Antibody variants against Candida glabrata diphthamide biosynthesis protein 4

The target was the DPH-type MB domain of Candida glabrata diphthamide biosynthesis protein 4.

Target sequence: GLDEFNLDEFEFNEEKLEYVMTCPRCQSGGGFVLSEDMLEECIEDGLTESEEQGYQVLTQCTACSLWLKVNFF

Starting antibody Fv, with heavy (H:) and light (L:) chains each numbered sequentially: VH: QVQLVQSGAEVKKPGASVKVSCKGSGYTFNTKPIHWVRQAPGQRLEWIGEIKPWEGEAKYNQKFKGRVTLTVDISASTAYMELSSLRSEDTAVYYCARRVRDVESKENDFIWGQGTLVTVSS VL: DVVMTQSPLSLPVTPGEPASISCRSSQSLLDRRGKIRLNWYLQKPGQSPQLLIYGASNRASGVPDRFSGSGSGTDFTLKISRVEAEDVGVYYCMQFLKLPLTFGQGTKVEIK

This is the structural model for those sequences.
């Protein structure tokens, strides 16, 4: 499976309205980016079961192409 | 442009199995679940199941429990639906589909493959 | 399972006249965020379904303004103000609030 993180492990960039995290593999700063639009789309894609169990979104490091699964509610 | 392209029509005998492919292009394949839906002649559309490509995790309509297997090949950007122990009532057009949302318009829809006719006959 | 019921199942219309199609769900399709998880599709012969209306009332891109959708909760309506020849086909409502995804029986619109 993919490496998993919670959204609260990301830092929020208020200027760009994005959640960012340094890639744990290649150490690229801002290697992972999740916009509020991406999260909203995930919530809108979710079904009743997802609302109760939480949501998962995938993001890829822009530098080394590592994929992460990010959980949020 | 986002597309889902399915394998060609199949003719099968009762008791056989069929495996339909669905190749995605124009998007990152592993970011969205792939749904499978069928439509028998003159009947309403019927949901078969969904698969999350990133973990290979599938959910199935209980009607098909035990006869349907959904899989993915991420490197080929392709999802597969295998239906076993075919019966004449399994004759239908089988569709793959995925959710799509336009960022600007907020339109919320499914992108559908072109459909694959599976005919089960003696 | 959420049961979707359409009426009428067959709708012969004269070109230029209005058409109205009803869809009822066995439970509310309003999600916790206030979004209505109901879409309307048109399926022309030999084609996959085409989106007409999303979220019960919003016209999809490229859909003529003669199509409108309304309703909330469990009762939904698709209206065509002036039917044209290219509007023939089978119209479906679909809920996507809960799995399994479920569809209405379809309403066949044809020119009489």
């Amino acid at each position: 499976g993919l490496d998993e993180f919670n959204l609260d492990e990301f830092e929020f960039n208020e200027e760009k309205l994005e959640y960012v995290m340094t890639c744990p593999r290649c150490q690229s700063g801002g290697g992972f980016v999740l916009s509020e639009d991406m999260l909203e789309e995930c919530i809108e894609d979710g079904l009743t079961e997802s609302e109760e169990q939480g949501y998962q979104v995938l993001t890829q490091c822009t530098a080394c192409s590592l994929w992460l699964k990010v959980n949020f509610f | 442009q986002v597309q889902l392209v399915q394998s060609g029509a199949e003719v099968k005998k009762p008791g056989a199995s069929v495996k339909v492919s669905c190749k995605g292009s124009g998007y990152t394949f592993n970011t969205k679940p792939i749904h499978w839906v069928r439509q028998a002649p003159g009947q309403r559309l019927e949901w078969i199941g969904e698969i999350k490509p990133w973990e290979g995790e599938a959910k199935y309509n209980q009607k098909f429990k035990g006869r349907v297997t959904l899989t993915v090949d991420i490197s080929a950007s392709t999802a597969y639906m295998e239906l076993s122990s075919l019966r004449s009532e399994d004759t239908a057009v089988y569709y793959c589909a995925r959710r799509v949302r336009d960022v600007e318009s907020k339109e919320n829809d499914f992108i559908w493959g072109q459909g694959t006719l599976v005919t089960v006959s003696s | 399972d959420v049961v979707m019921t359409q009426s009428p199942l067959s709708l012969p219309v004269t070109p230029g006249e209005p058409a109205s199609i009803s869809c009822r769900s066995s439970q509310s399709l309003l999600d916790r965020r206030g979004k209505i998880r109901l879409n309307w599709y048109l399926q022309k012969p030999g084609q996959s379904p085409q989106l007409l209306i999303y979220g019960a009332s919003n016209r999809a891109s490229g859909v003529p303004d003669r199509f409108s959708g309304s309703g909330s909760g469990t009762d939904f309506t698709l209206k065509i103000s002036r039917v044209e020849a290219e509007d023939v086909g089978v119209y479906y409502c679909m809920q996507f609030l809960k799995l399994p995804l479920t569809f209405g029986q379809g309403t066949k619109v044809e020119i009489k």

All structures and binding outcomes here were computed, not measured.

The first variant changed H:asparagine 30 to isoleucine, H:valine 100 to asparagine and L:arginine 32 to tyrosine. H:Asn30 lay against target Trp67 and L:Arg32 against target Glu51, while H:Val100 had no steady partner. Grafting these replacements onto the parent, the best design so far, left its predicted grip about the same, so they were dropped. L:Tyr32 reached target Thr48 and Tyr55, perhaps merely trading one contact for others.

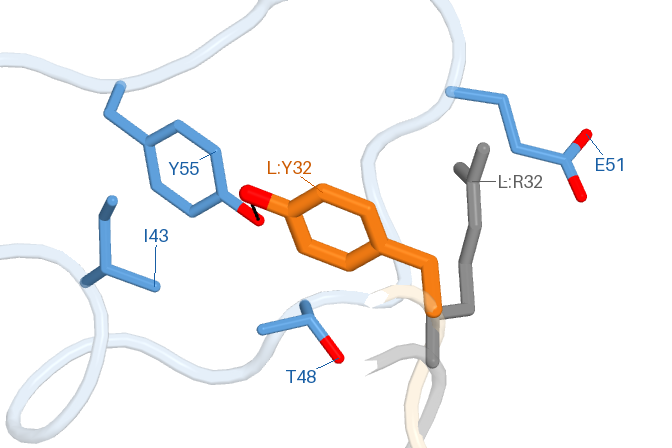
L:arginine 32 (gray) to tyrosine (orange), with target Thr48, Glu51 and Tyr55 (blue). Only one of the repeated predictions is pictured each time, with dashes for its possible hydrogen bonds; the discussion ignores those that don't recur across predictions.

The next variant changed H:asparagine 30 to isoleucine and H:tryptophan 54, which rested on target Leu58, to aspartate. The short version was likely no change in binding, and the parent stayed. Both new residues touched target Leu58, and H:Asp54 paired with target Lys69. Salt bridges lost from CDR-H3 may have offset these gains.

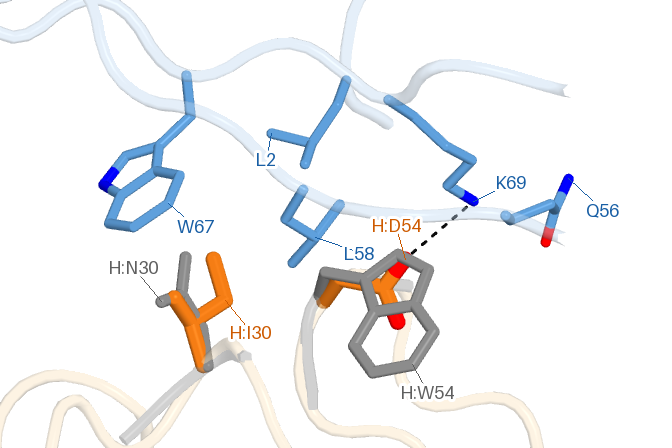
H:tryptophan 54 to aspartate and H:asparagine 30 to isoleucine, with target Leu58, Trp67 and Lys69.

Then came H:tryptophan 54 to phenylalanine, H:lysine 59 to histidine and L:leucine 97 to isoleucine. The old residues respectively touched target Leu58, paired with target Glu49 and hydrogen-bonded through the backbone to target Thr48. The model said the interface probably weakened, and the parent was retained. The antibody could not be placed reliably, so contacts offered no explanation.

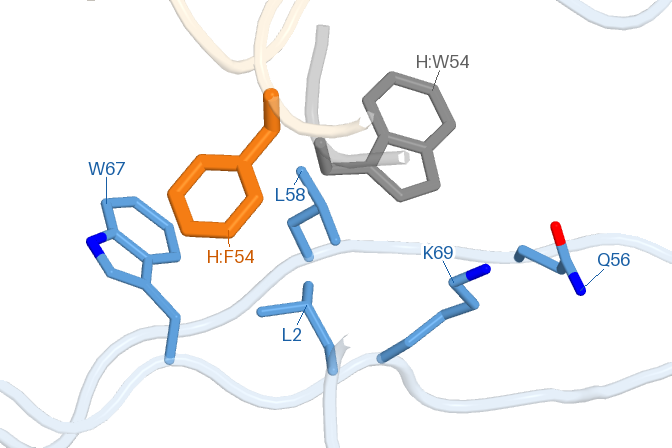
H:tryptophan 54 to phenylalanine, with target Leu58 and Trp67.

Another variant changed H:glutamate 55 to tryptophan and L:arginine 37 to methionine. The glutamate grazed target Lys69, and the arginine hydrogen-bonded to the backbone of target Glu44. Carrying both replacements, the antibody was predicted to bind far more weakly than the parent, which stayed. No dependable bound structure emerged, and neither replacement could be blamed alone.

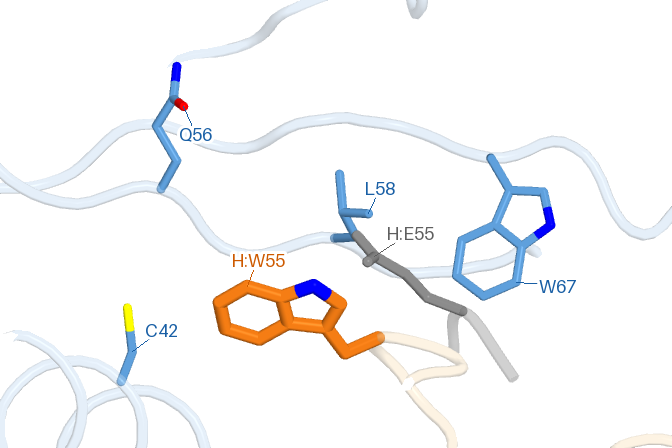
H:glutamate 55 to tryptophan, with the parent laid onto the new pose near target Gln56, Leu58 and Trp67.

H:glutamate 55, at the edge of target Lys69, was next changed to alanine, together with H:arginine 99 to tyrosine. The arginine bonded to the backbone of target Glu44 and leaned on target Asp45. Bearing these replacements, the antibody bound with about unchanged computed strength, and neither was kept. H:Ala55 made no steady contact, while H:Tyr99 engaged both of the arginine's partners, plausibly standing in for it.

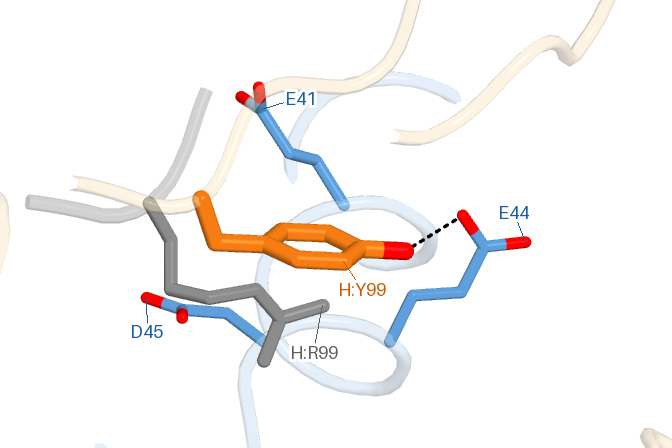
H:arginine 99 to tyrosine, with target Glu44 and Asp45.

Within CDR-H3, H:valine 100 to asparagine was combined with H:arginine 101 to tyrosine. The valine lacked a steady partner, whereas the arginine lay against target Glu40 and Glu41 and formed salt bridges with target Glu40 and Glu44. The pair appeared to improve predicted binding greatly, and this variant became the parent. H:Tyr101 packed along all three helical glutamates and hydrogen-bonded to target Glu40, while H:Asn100 only brushed target Asp45. A rigid ring may cover the glutamates' carbon stems better than a flexible arginine, though neither replacement was tested alone.

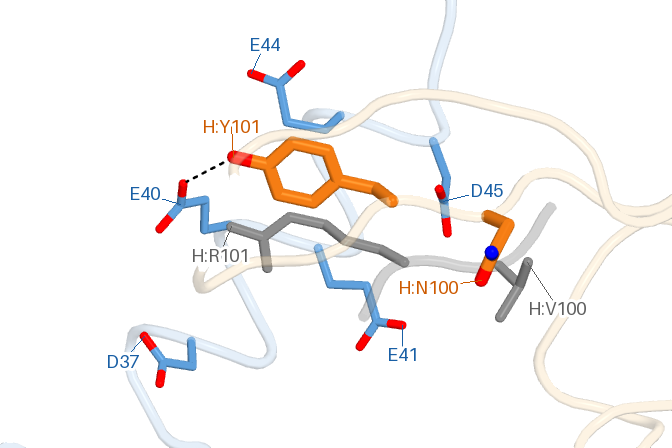
H:arginine 101 to tyrosine and H:valine 100 to asparagine, with target Glu40, Glu41, Glu44 and Asp45.

This parent received H:tryptophan 54 to tyrosine, H:glutamate 55 to aspartate and L:arginine 32 to aspartate. H:Trp54 touched target Leu58, H:Glu55 skimmed target Gln56 and Lys69, and L:Arg32 paired with target Glu51. Grafting them on left the modelled grip about the same, so none was kept. H:Tyr54 spread over target Leu2, Leu58 and Lys69, and H:Asp55 paired with that lysine. However, L:Asp32 put negative charge beside target Glu51, possibly cancelling a benefit.

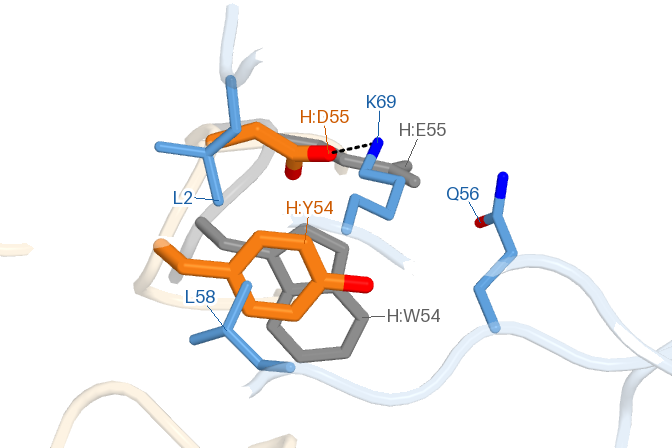
H:tryptophan 54 to tyrosine and H:glutamate 55 to aspartate, with target Leu2, Leu58 and Lys69.

Next were H:arginine 99 to methionine and L:aspartate 31 to lysine. The arginine bonded to the target backbone from Glu44 to Gly46, and the aspartate sat near the like charge of target Glu51. In short, binding was predicted to be much the same, and the parent stood. L:Lys31 hydrogen-bonded to target Tyr55 and the backbone of target Ile43 and Gly46. H:Met99 still touched target Asp45 but lost the arginine's bonds, so gain and loss may have balanced.

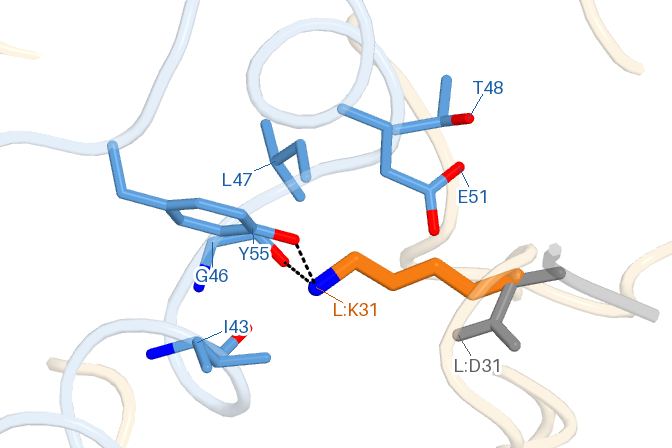
L:aspartate 31 to lysine, with target Ile43, Gly46, Glu51 and Tyr55.

A further variant changed H:valine 103 to threonine and L:arginine 32 to tyrosine. The valine touched target Asp37, and the arginine target Glu51 and Glu52. The model said the interface held about as well as before, and neither was adopted. H:Thr103 hydrogen-bonded to target Asp37 and L:Tyr32 to target Tyr55, perhaps only repaying the arginine's lost salt bridge.

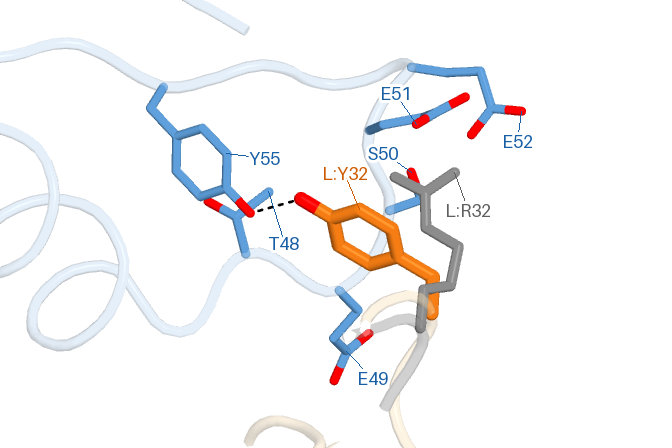
L:arginine 32 to tyrosine, with target Glu49, Ser50, Glu51 and Tyr55.

In CDR-L1, L:arginine 33 to tyrosine was paired with L:arginine 37 to tyrosine. Both arginines formed salt bridges with target Glu44, and L:Arg33 also reached target Ile43 and Glu51. Carrying the tyrosines, the antibody was expected to bind much like the parent, which remained. L:Tyr33 hydrogen-bonded to target Glu51, and L:Tyr37 had no lasting contact. New heavy-chain packing against target Leu2, Leu47 and Thr48 may have compensated.

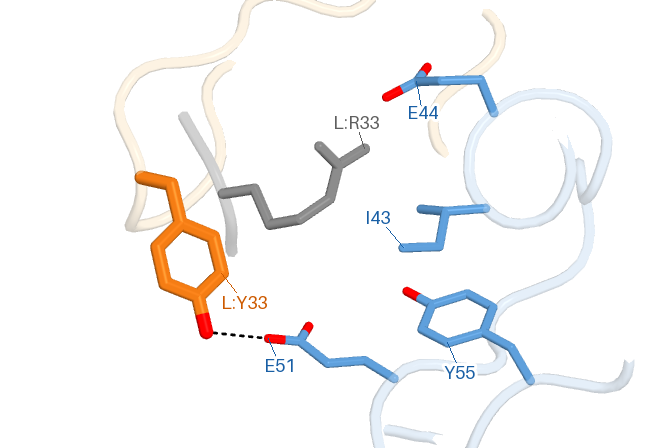
L:arginine 33 to tyrosine, with target Ile43, Glu44 and Glu51.

H:lysine 106, which formed a salt bridge with target Glu40, was then changed to asparagine. Bearing this replacement, the antibody probably bound less strongly in the model, so the lysine stayed. H:Asn106 scarcely reached target Glu40, suggesting that a short, neutral side chain could not replace the charge pair.

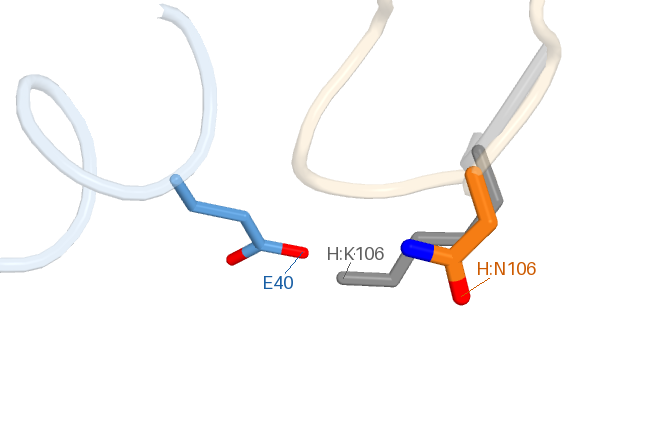
H:lysine 106 to asparagine, with target Glu40.

Another combination was H:asparagine 30 to isoleucine, H:lysine 52 to glutamine and H:tryptophan 54 to tyrosine. H:Asn30 grazed target Leu58 and Trp67, H:Lys52 had no steady partner, and H:Trp54 rested on target Leu58. The set appeared to improve predicted binding and gave the new parent. H:Ile30 packed against target Leu58 and Trp67, while H:Tyr54 covered target Leu2, Leu58 and Lys69 and hydrogen-bonded to target Gln56. Fuller coverage of this largely nonpolar patch was a plausible reason. Yet both residues had appeared separately in variants that gained nothing, so H:Gln52 may have mattered despite making no steady contact.

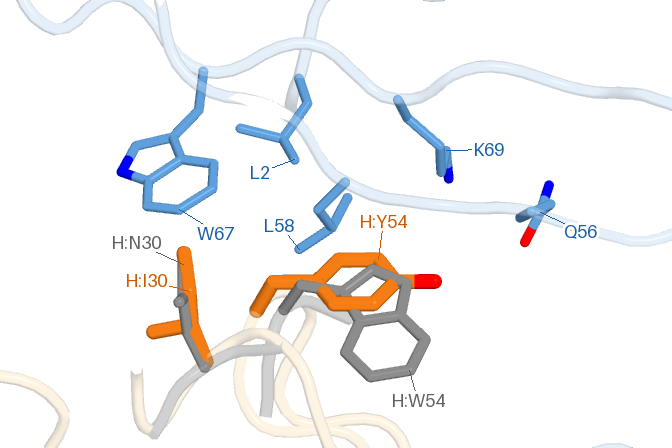
H:tryptophan 54 to tyrosine and H:asparagine 30 to isoleucine, with target Gln56, Leu58 and Trp67.

H:threonine 28, lying against target Trp67, was changed to alanine. Grafting this onto the parent slightly improved its predicted grip, and it was carried forward. H:Ala28 touched the same tryptophan, so the contacts did not explain the small gain.

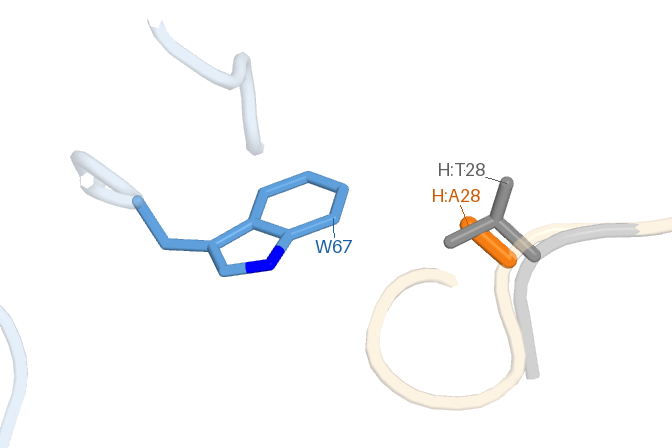
H:threonine 28 to alanine, with target Trp67.

L:arginine 32 to tyrosine was then tried alone. The arginine hydrogen-bonded with target Glu51 and lay against it and target Glu52. The short version was likely no change in binding, and the arginine stayed. L:Tyr32 lay along target Glu49, Ser50 and Glu51 and again bonded to target Tyr55, apparently an even exchange.

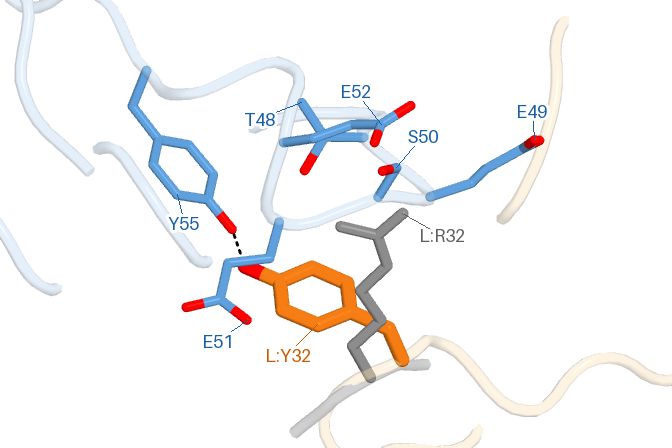
L:arginine 32 to tyrosine, with target Glu49, Glu51, Glu52 and Tyr55.

The best design carried H:Ala28, H:Ile30, H:Gln52, H:Tyr54, H:Asn100 and H:Tyr101, and was predicted to bind far better than the start.

Its sequence: VH: QVQLVQSGAEVKKPGASVKVSCKGSGYAFITKPIHWVRQAPGQRLEWIGEIQPYEGEAKYNQKFKGRVTLTVDISASTAYMELSSLRSEDTAVYYCARRNYDVESKENDFIWGQGTLVTVSS VL: DVVMTQSPLSLPVTPGEPASISCRSSQSLLDRRGKIRLNWYLQKPGQSPQLLIYGASNRASGVPDRFSGSGSGTDFTLKISRVEAEDVGVYYCMQFLKLPLTFGQGTKVEIK

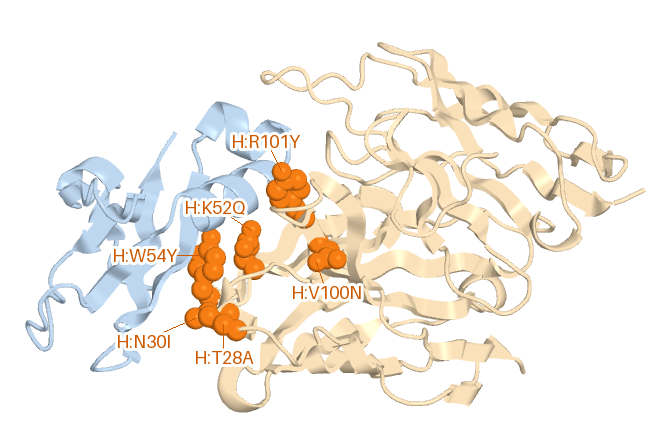
The final complex, with the target pale blue, the antibody pale orange and the replaced side chains as orange spheres.

On the target's acidic helix, the predictions favored H:Tyr101, introduced with H:Asn100, lying across target Glu40, Glu41 and Glu44. Positive residues surrounded it, with H:Lys32 at target Glu41 and Asp45 and H:Lys106, probably worth keeping, at target Glu40. On the target strands around Leu58 and Trp67, they favored nonpolar H:Ile30 and aromatic, hydrogen-bonding H:Tyr54, introduced with H:Gln52, and slightly preferred small H:Ala28. L:Leu97 and L:Leu99 held target Thr48 and Leu47.

The predictions argued against combining H:Trp55 with L:Met37, and less firmly against combining H:Phe54, H:His59 and L:Ile97. Tyrosine was no general substitute for arginine, since variants making that replacement in CDR-L1 or at H:99 brought no predicted gain.